Client: My target is ribose 5-phosphate isomerase B from Clostridia: MKIGFGNDHAARGEIRAELMEHLKSRGHEVVDFGYAGEGAADYPVYARKVAHAVLSGEVECGILVCGTGIGMSIAANKVHGIRCAVCPDAYSAEKAREHNNANMIAIGARVVGPESLKVIMDSYLGATYNPKYDHRIAQIAEIEQAGE

The starting design is a 94-residue minibinder: GRERLSRRELRRRLLRLARQNAPVLRVRPERGIRILARRAARVFRELYGVTLEEIAAEFERFSKEDLADVFPGASKAEVRRFLRRLAERVRSLR

Co-folded model of the target and the binder:
Amino acid sequence: MKIGFGNDHAARGEIRAELMEHLKSRGHEVVDFGYAGEGAADYPVYARKVAHAVLSGEVECGILVCGTGIGMSIAANKVHGIRCAVCPDAYSAEKAREHNNANMIAIGARVVGPESLKVIMDSYLGATYNPKYDHRIAQIAEIEQAGE
Amino acid sequence: GRERLSRRELRRRLLRLARQNAPVLRVRPERGIRILARRAARVFRELYGVTLEEIAAEFERFSKEDLADVFPGASKAEVRRFLRRLAERVRSLR
Repeated sequence: MKIGFGNDHAARGEIRAELMEHLKSRGHEVVDFGYAGEGAADYPVYARKVAHAVLSGEVECGILVCGTGIGMSIAANKVHGIRCAVCPDAYSAEKAREHNNANMIAIGARVVGPESLKVIMDSYLGATYNPKYDHRIAQIAEIEQAGE
Repeated sequence: GRERLSRRELRRRLLRLARQNAPVLRVRPERGIRILARRAARVFRELYGVTLEEIAAEFERFSKEDLADVFPGASKAEVRRFLRRLAERVRSLR
């Protein structure tokens, strides 16, 4: 798959490089939206970049990595059309695609170790959405369109 | 800035956008058409300078096979009607 990758300072340096290399080793194409610098990062900036890449079809899905995944998920979900799931484990990651058709996930580098992060990503990317949940996804879209 | 989109890249991205909206398109087709048309215009006109006519024309070039994931089991006629409605909605935006 073509994947948009975004992170904050909690996953900078070796962690982000290792995760993107893992995705490439699994045959995925990775578009790196940063943060590649040093020091603190404004995580909403990078969540927004990946969210727009998903919505424009530049990438097929997005993966966000920060301390807990929570902040980047909140920010991404402010972009209409995004369904970003916080995934603390592989089961959640699988269901995020299968049941909820998440087009982005967010995972916490301070919550789990690098090997668990890889398993979580693989579980999400290997899952297939089940259209029997279409009704629920349409209801989420209705909430967005209502401007609530 | 962003590079100009080739017609092939525009086609690929519009197809991905349709797939992202597939649940709404299948359950509530008219609403799904409005959502998809607005998002395509917002993204490609505003960020890439693609005209509404170019977007609509590219949607009209899709085949039943291109949309097999979006509308499994739909007839060629049903897909054509969907694409006409979608293109008309895109062309009507301001």

How does it sit?

Consultant: The structures and binding outcomes here are all computed, not measured. The binder's first helix runs from target residues 54–60, met by R13, R16 and Q20, to the target helix bearing D134 and A138, met by P23, V24, R26 and V27. Binder R28 and R31 form salt bridges with target E142, and the binder's second helix also touches target Q145 and S56.

Client: The first trial is R16E+L17F. Binder R16 hydrogen-bonds to the backbone of target G57 and E58, while L17 grazes target L55. Does predicted binding rise?

Consultant: No, it stays flat. E16 loses those bonds and sits near the like charge of target E60, while F17 packs against L55 and binder R13 gains a hydrogen bond to target S56. Gains and losses may cancel. The start remains the running best.

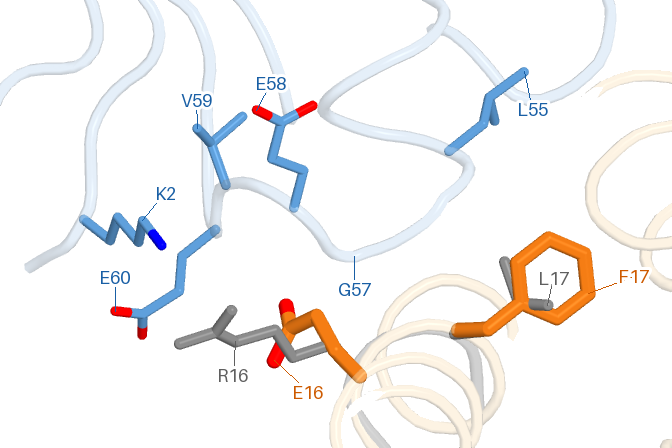
R16E+L17F near target L55, G57, E58 and E60, with old side chains gray, new ones orange and target residues blue. Only one of the repeated predictions is pictured each time, with dashes for its possible hydrogen bonds; a bond that most other predictions lack is treated as absent in the text.

Client: Binder P23 rests against target Y129, D134 and I137, R26 pairs with D134, and V43 touches target S56. What would you anticipate from P23K+R26P+V43G?

Consultant: A large predicted decline, with no reliable placement on the target. Proline and glycine can destabilize helices, and a salt bridge is removed, but no one mutation can be blamed.

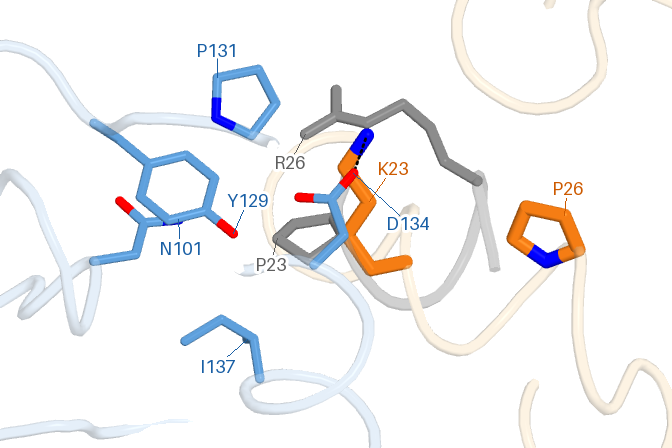
P23K and R26P beside target Y129, D134 and I137.

Client: Binder L17 skims target L55, I35 lies against target Q145, and R39 brushes target H80 and G81. Will the target be bound less tightly after L17V+I35L+R39D?

Consultant: No, about equally tightly in the prediction. V17 contacts target S56, L35 keeps Q145, and D39 has no lasting partner. These positions seem tolerant, and the running best stands.

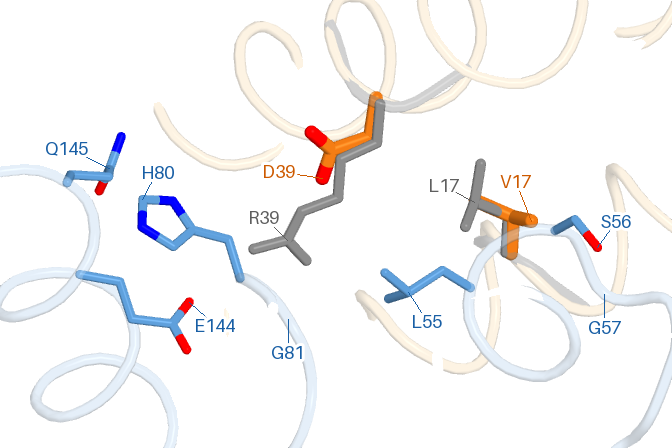
L17V and R39D with target L55, S56, H80 and G81.

Client: P23K+R26K+R39H replaces the binder's proline against target Y129, D134 and I137, its arginine paired with D134, and its light contact with target H80 and G81. Which binds more tightly, this variant or the running best?

Consultant: The running best, by a wide predicted margin. The variant finds no dependable pose, even with a positive charge kept at 26. P23K appears in both large declines, making it a suspect, but R26 changes in both too.

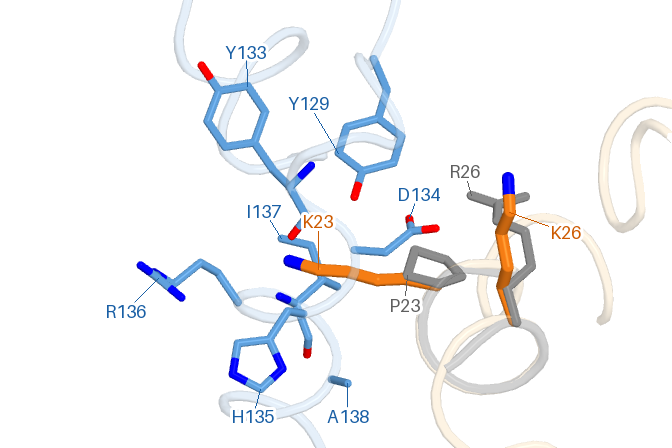
P23K and R26K, laid onto the earlier design's pose, near target Y129, D134 and I137.

Client: Binder R13 lies along target S56, G57 and E58, and V24 touches target A138. Does predicted binding rise after R13I+V24A?

Consultant: No, it falls sharply, and the binder's position becomes uncertain. Both side chains get shorter, perhaps weakening the first helix's hold on both patches, though their effects cannot be separated.

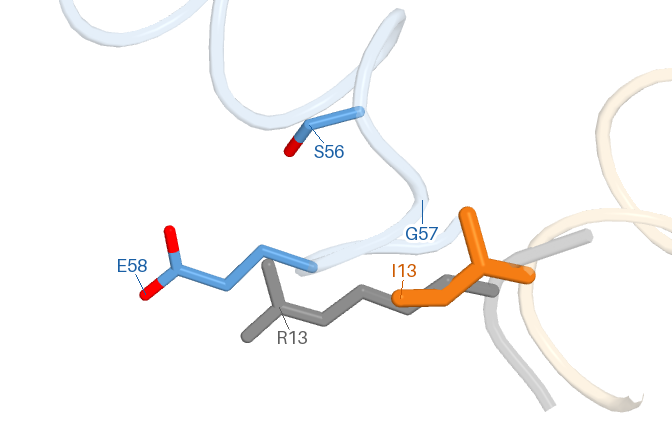
R13I beside target S56, G57 and E58.

Client: Binder F44 and Y48 each make only glancing contact with target S56. What do you expect from F44L+Y48P?

Consultant: A steep decline in predicted binding, without a trustworthy pose. Such faint contacts hardly explain it. Proline lacks the backbone hydrogen that helices use for bonding, so P48 may distort the binder's second helix.

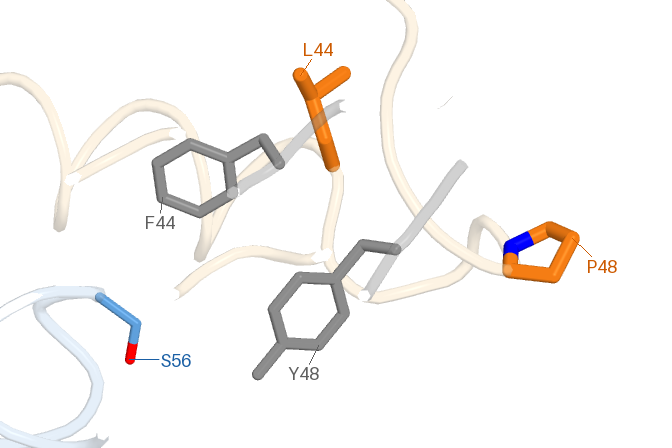
F44L and Y48P, laid onto the earlier design's pose, near target S56.

Client: Binder L17 only just reaches target L55. Will the target be bound less tightly after L17I alone?

Consultant: No, the prediction is for tighter binding, and this becomes the running best. I17 packs against target S56, while binder R13 loses S56 and V24 loses target A138. Isoleucine's branch near the backbone may fit well here, but V17 made the same contact in a trial with no net gain, so contacts are not the full explanation.

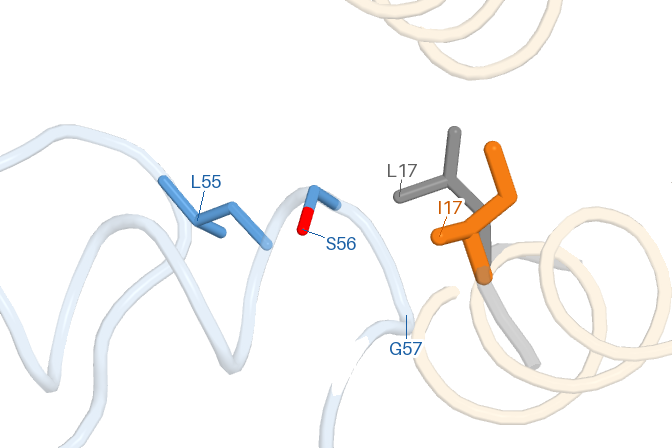
L17I with target L55, S56 and G57.

Client: Binder I17 now touches target S56, while R26 and R28 pair with target D134 and E142. Which binds more tightly, I17Y+R26M+R28V or the running best?

Consultant: The running best is predicted to be far tighter, and the variant has no convincing placement. Removing both salt bridges is a plausible cause. Tyrosine's bulk is less clearly at fault, since F17 was accommodated earlier.

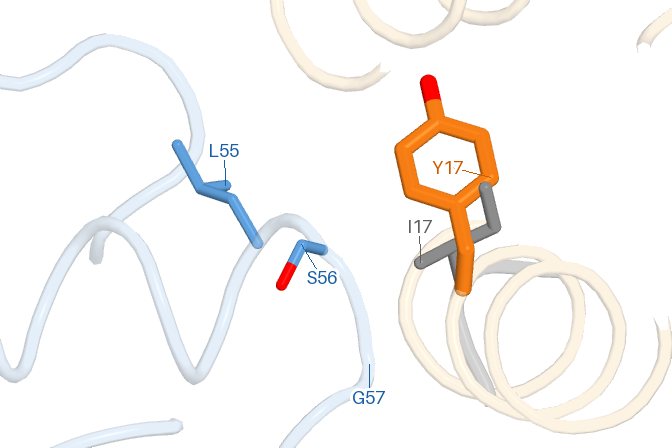
I17Y near target L55, S56 and G57.

Client: R26L+V43N replaces the binder's salt bridge to target D134 and its valine against target S56. Does predicted binding rise?

Consultant: No, it drops a long way. N43 keeps S56 and adds a hydrogen bond to the backbone of target L55, but L26 scarcely reaches D134, and binder P23 loses target Y129. The missing charge pair may outweigh the new bond.

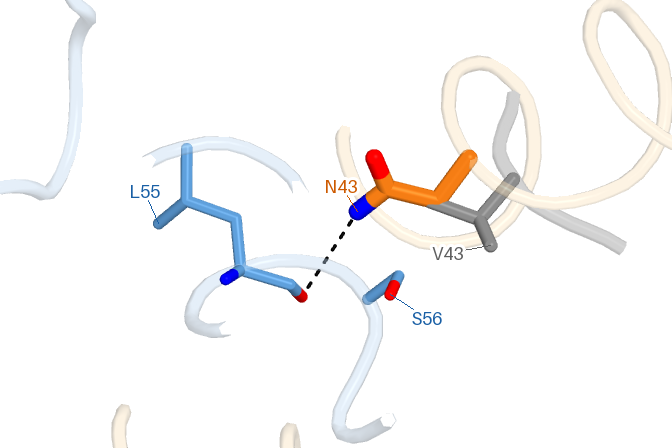
V43N beside target L55 and S56.

Client: Binder R26 forms that salt bridge with target D134. What would you anticipate from R26E by itself?

Consultant: A large predicted decline. E26 makes only marginal contact with D134, and binder Q20 loses its packing on target V54. Here the effect belongs to one mutation, probably because an acid cannot replace arginine's attraction to aspartate. It also makes position 26 a likely contributor to the earlier declines involving it.

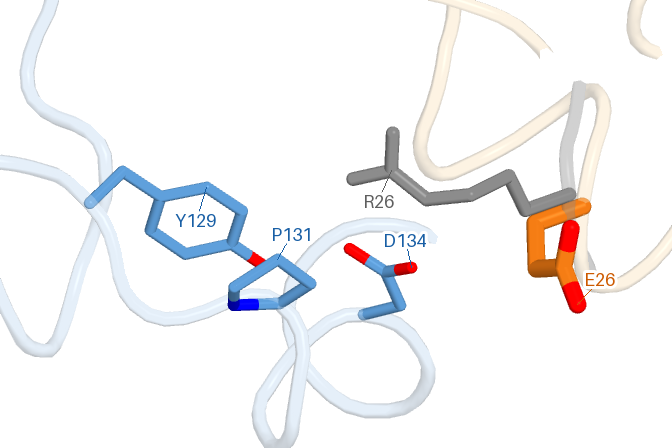
R26E near target Y129, P131 and D134.

Client: Binder P23 nestles against target Y129, D134 and I137, and R28 pairs with target E142. Will the target be bound less tightly after P23I+R28H?

Consultant: Yes, much less tightly, as modelled. I23 keeps those neighbours and adds target N101, H28 hydrogen-bonds to E142, and binder R31 loses its packing there. The contacts do not readily explain so large a drop. Proline's compact ring or its effect on helix shape may matter.

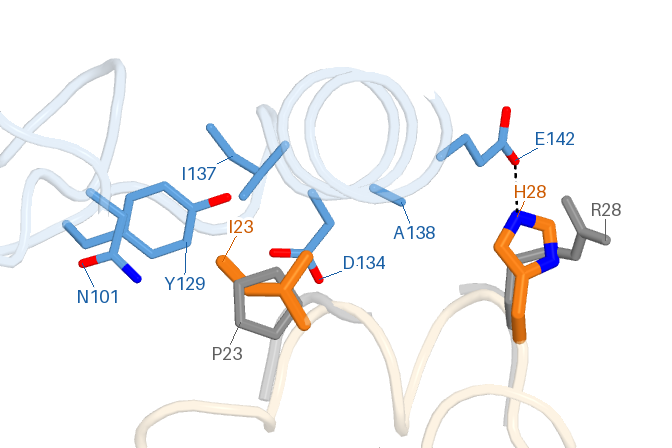
P23I and R28H with target N101, Y129, D134, I137 and E142.

Client: In the running best, binder I35 touches target Q145, R39 rests on target L55, and F44 grazes target S56. Which binds more tightly, I35Y+R39L+F44D or the running best?

Consultant: Neither; their predictions look equivalent. Y35 adds hydrogen bonds to target E144 and the backbone of G81, while L39 keeps only faint contact and D44 has no steady partner. The running best stands. Since F44 can be replaced here, proline looks the likelier cause of the F44L+Y48P decline.

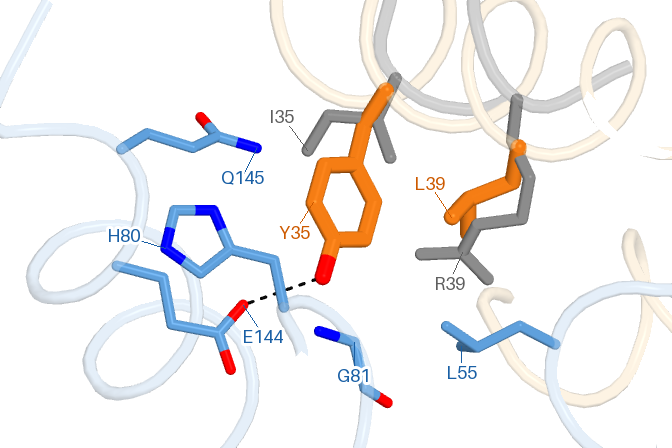
I35Y and R39L near target L55, H80, G81, E144 and Q145.

Client: Binder Q20 hydrogen-bonds to the backbone of target V54, while L47 has no steady target contact. Does predicted binding rise after Q20N+L47E?

Consultant: Yes, it rises, giving a new running best. N20 trades V54 for hydrogen bonds to target R83 and N103, and binder V24 regains target A138. The shorter amide seems to suit this polar site. E47 still has no partner, so Q20N is the likelier contributor, though it is not tested alone.

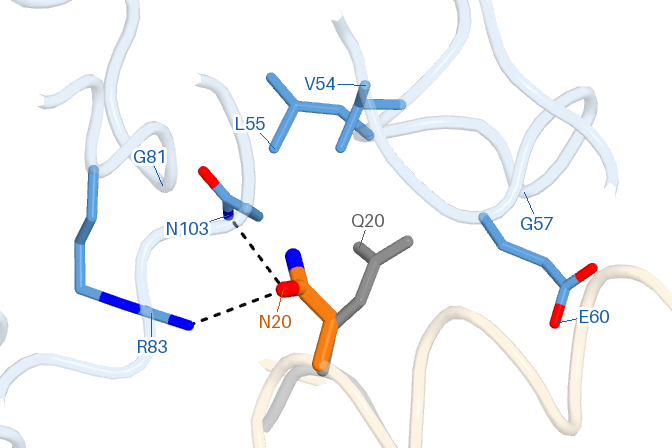
Q20N with target V54, R83 and N103.

Client: Binder V27 lies against target D134, H135 and A138, while V50 and R85 make no lasting target contact. What do you expect from V27E+V50Y+R85Q?

Consultant: A predicted improvement, and all three carry forward. E27 keeps the same neighbours despite sharing D134's charge, Y50 and Q85 remain off the interface, and binder V24 loses A138. The contacts do not explain the gain. Glutamate favors helices more than valine does, but the other mutations could also matter.

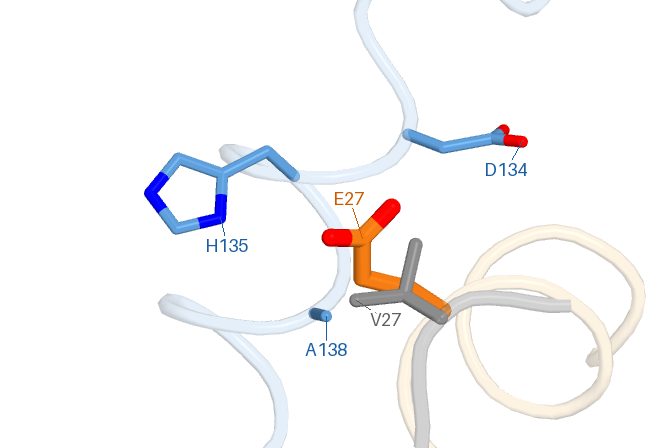
V27E beside target D134, H135 and A138.

Client: Binder R39 now packs against target L55 and hydrogen-bonds to the backbone of target H80. K64 has no steady partner. Will the target be bound less tightly after R39I+K64A?

Consultant: No, predicted binding is about level, so the running best stays. I39 keeps L55 without the hydrogen bond, and A64 remains uninvolved. Binder E47 gains a bond to target H52, while R16 loses a salt bridge to target E60. Arginine appears optional at 39.

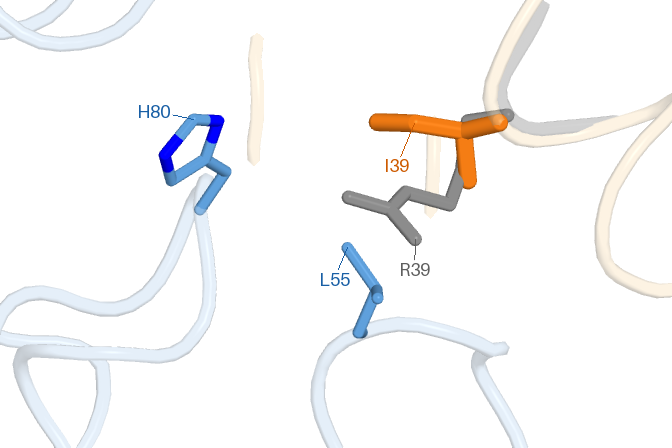
R39I near target L55 and H80.

Client: Binder R11, K64 and L83 have no regular contact with the target. Which binds more tightly, R11K+K64A+L83A or the running best?

Consultant: Neither stands out in the prediction, and nothing carries forward. The replacements also stay off the interface, which probably explains it, although binder R16 loses its bridge to target E60 and R31 slips off target Q145.

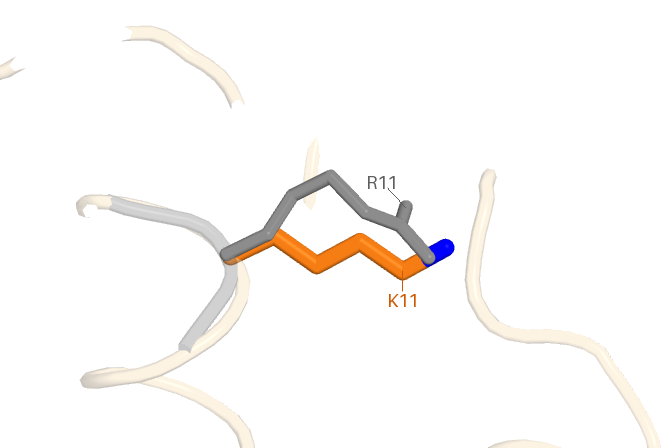
R11K, with no target residue close enough to be drawn.

Client: Binder R28 pairs with target E142, I35 touches target Q145, and R38 has no steady partner. Does predicted binding rise after R28L+I35W+R38L?

Consultant: No, it stays flat. L28 packs against target A138 and E142, W35 covers target A141 and Q145, and L38 stays clear. Binder N20 loses a hydrogen bond to target R83. Added packing may offset the lost polar contacts, so R28's salt bridge seems replaceable.

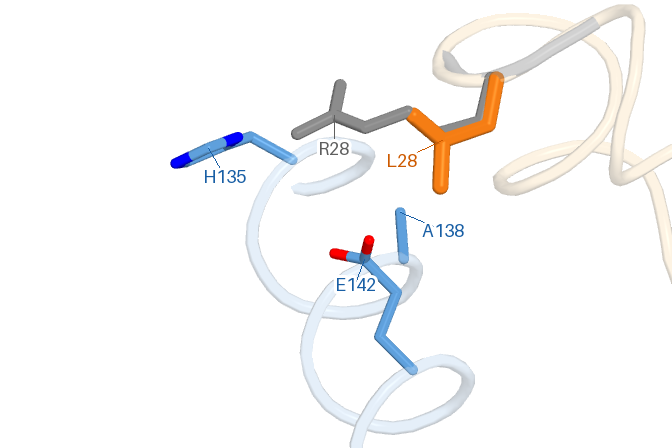
R28L with target H135, A138 and E142.

Client: Which design is best overall?

Consultant: The one carrying L17I+Q20N+V27E+L47E+V50Y+R85Q, predicted to bind far better than the start, with a well-defined interface: GRERLSRRELRRRLLRIARNNAPVLRERPERGIRILARRAARVFREEYGYTLEEIAAEFERFSKEDLADVFPGASKAEVRRFLRQLAERVRSLR

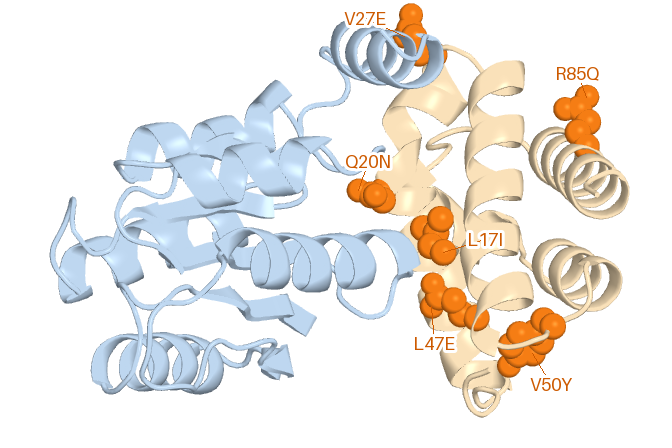
The whole final complex, with the target pale blue, the binder pale orange and side chains that differ from the start as orange spheres.

Client: What does this target want from a binder?

Consultant: The predictions favor a first helix spanning both target patches. The clearest preference is arginine at binder position 26, paired with target D134. They also favor isoleucine at 17 against target S56 and, from combined mutations, proline at 23 against target Y129 and I137 and asparagine at 20 bonding to target R83 and N103. Glutamate is accommodated at 27.

Binder positions 16, 28, 35 and 39 contribute contacts but accept varied side chains in the combinations tried. The predictions argue against replacing R26 and, less directly, against changing P23, shortening R13 and V24 together, or putting proline at 48. Extra contacts alone do not ensure tighter predicted binding.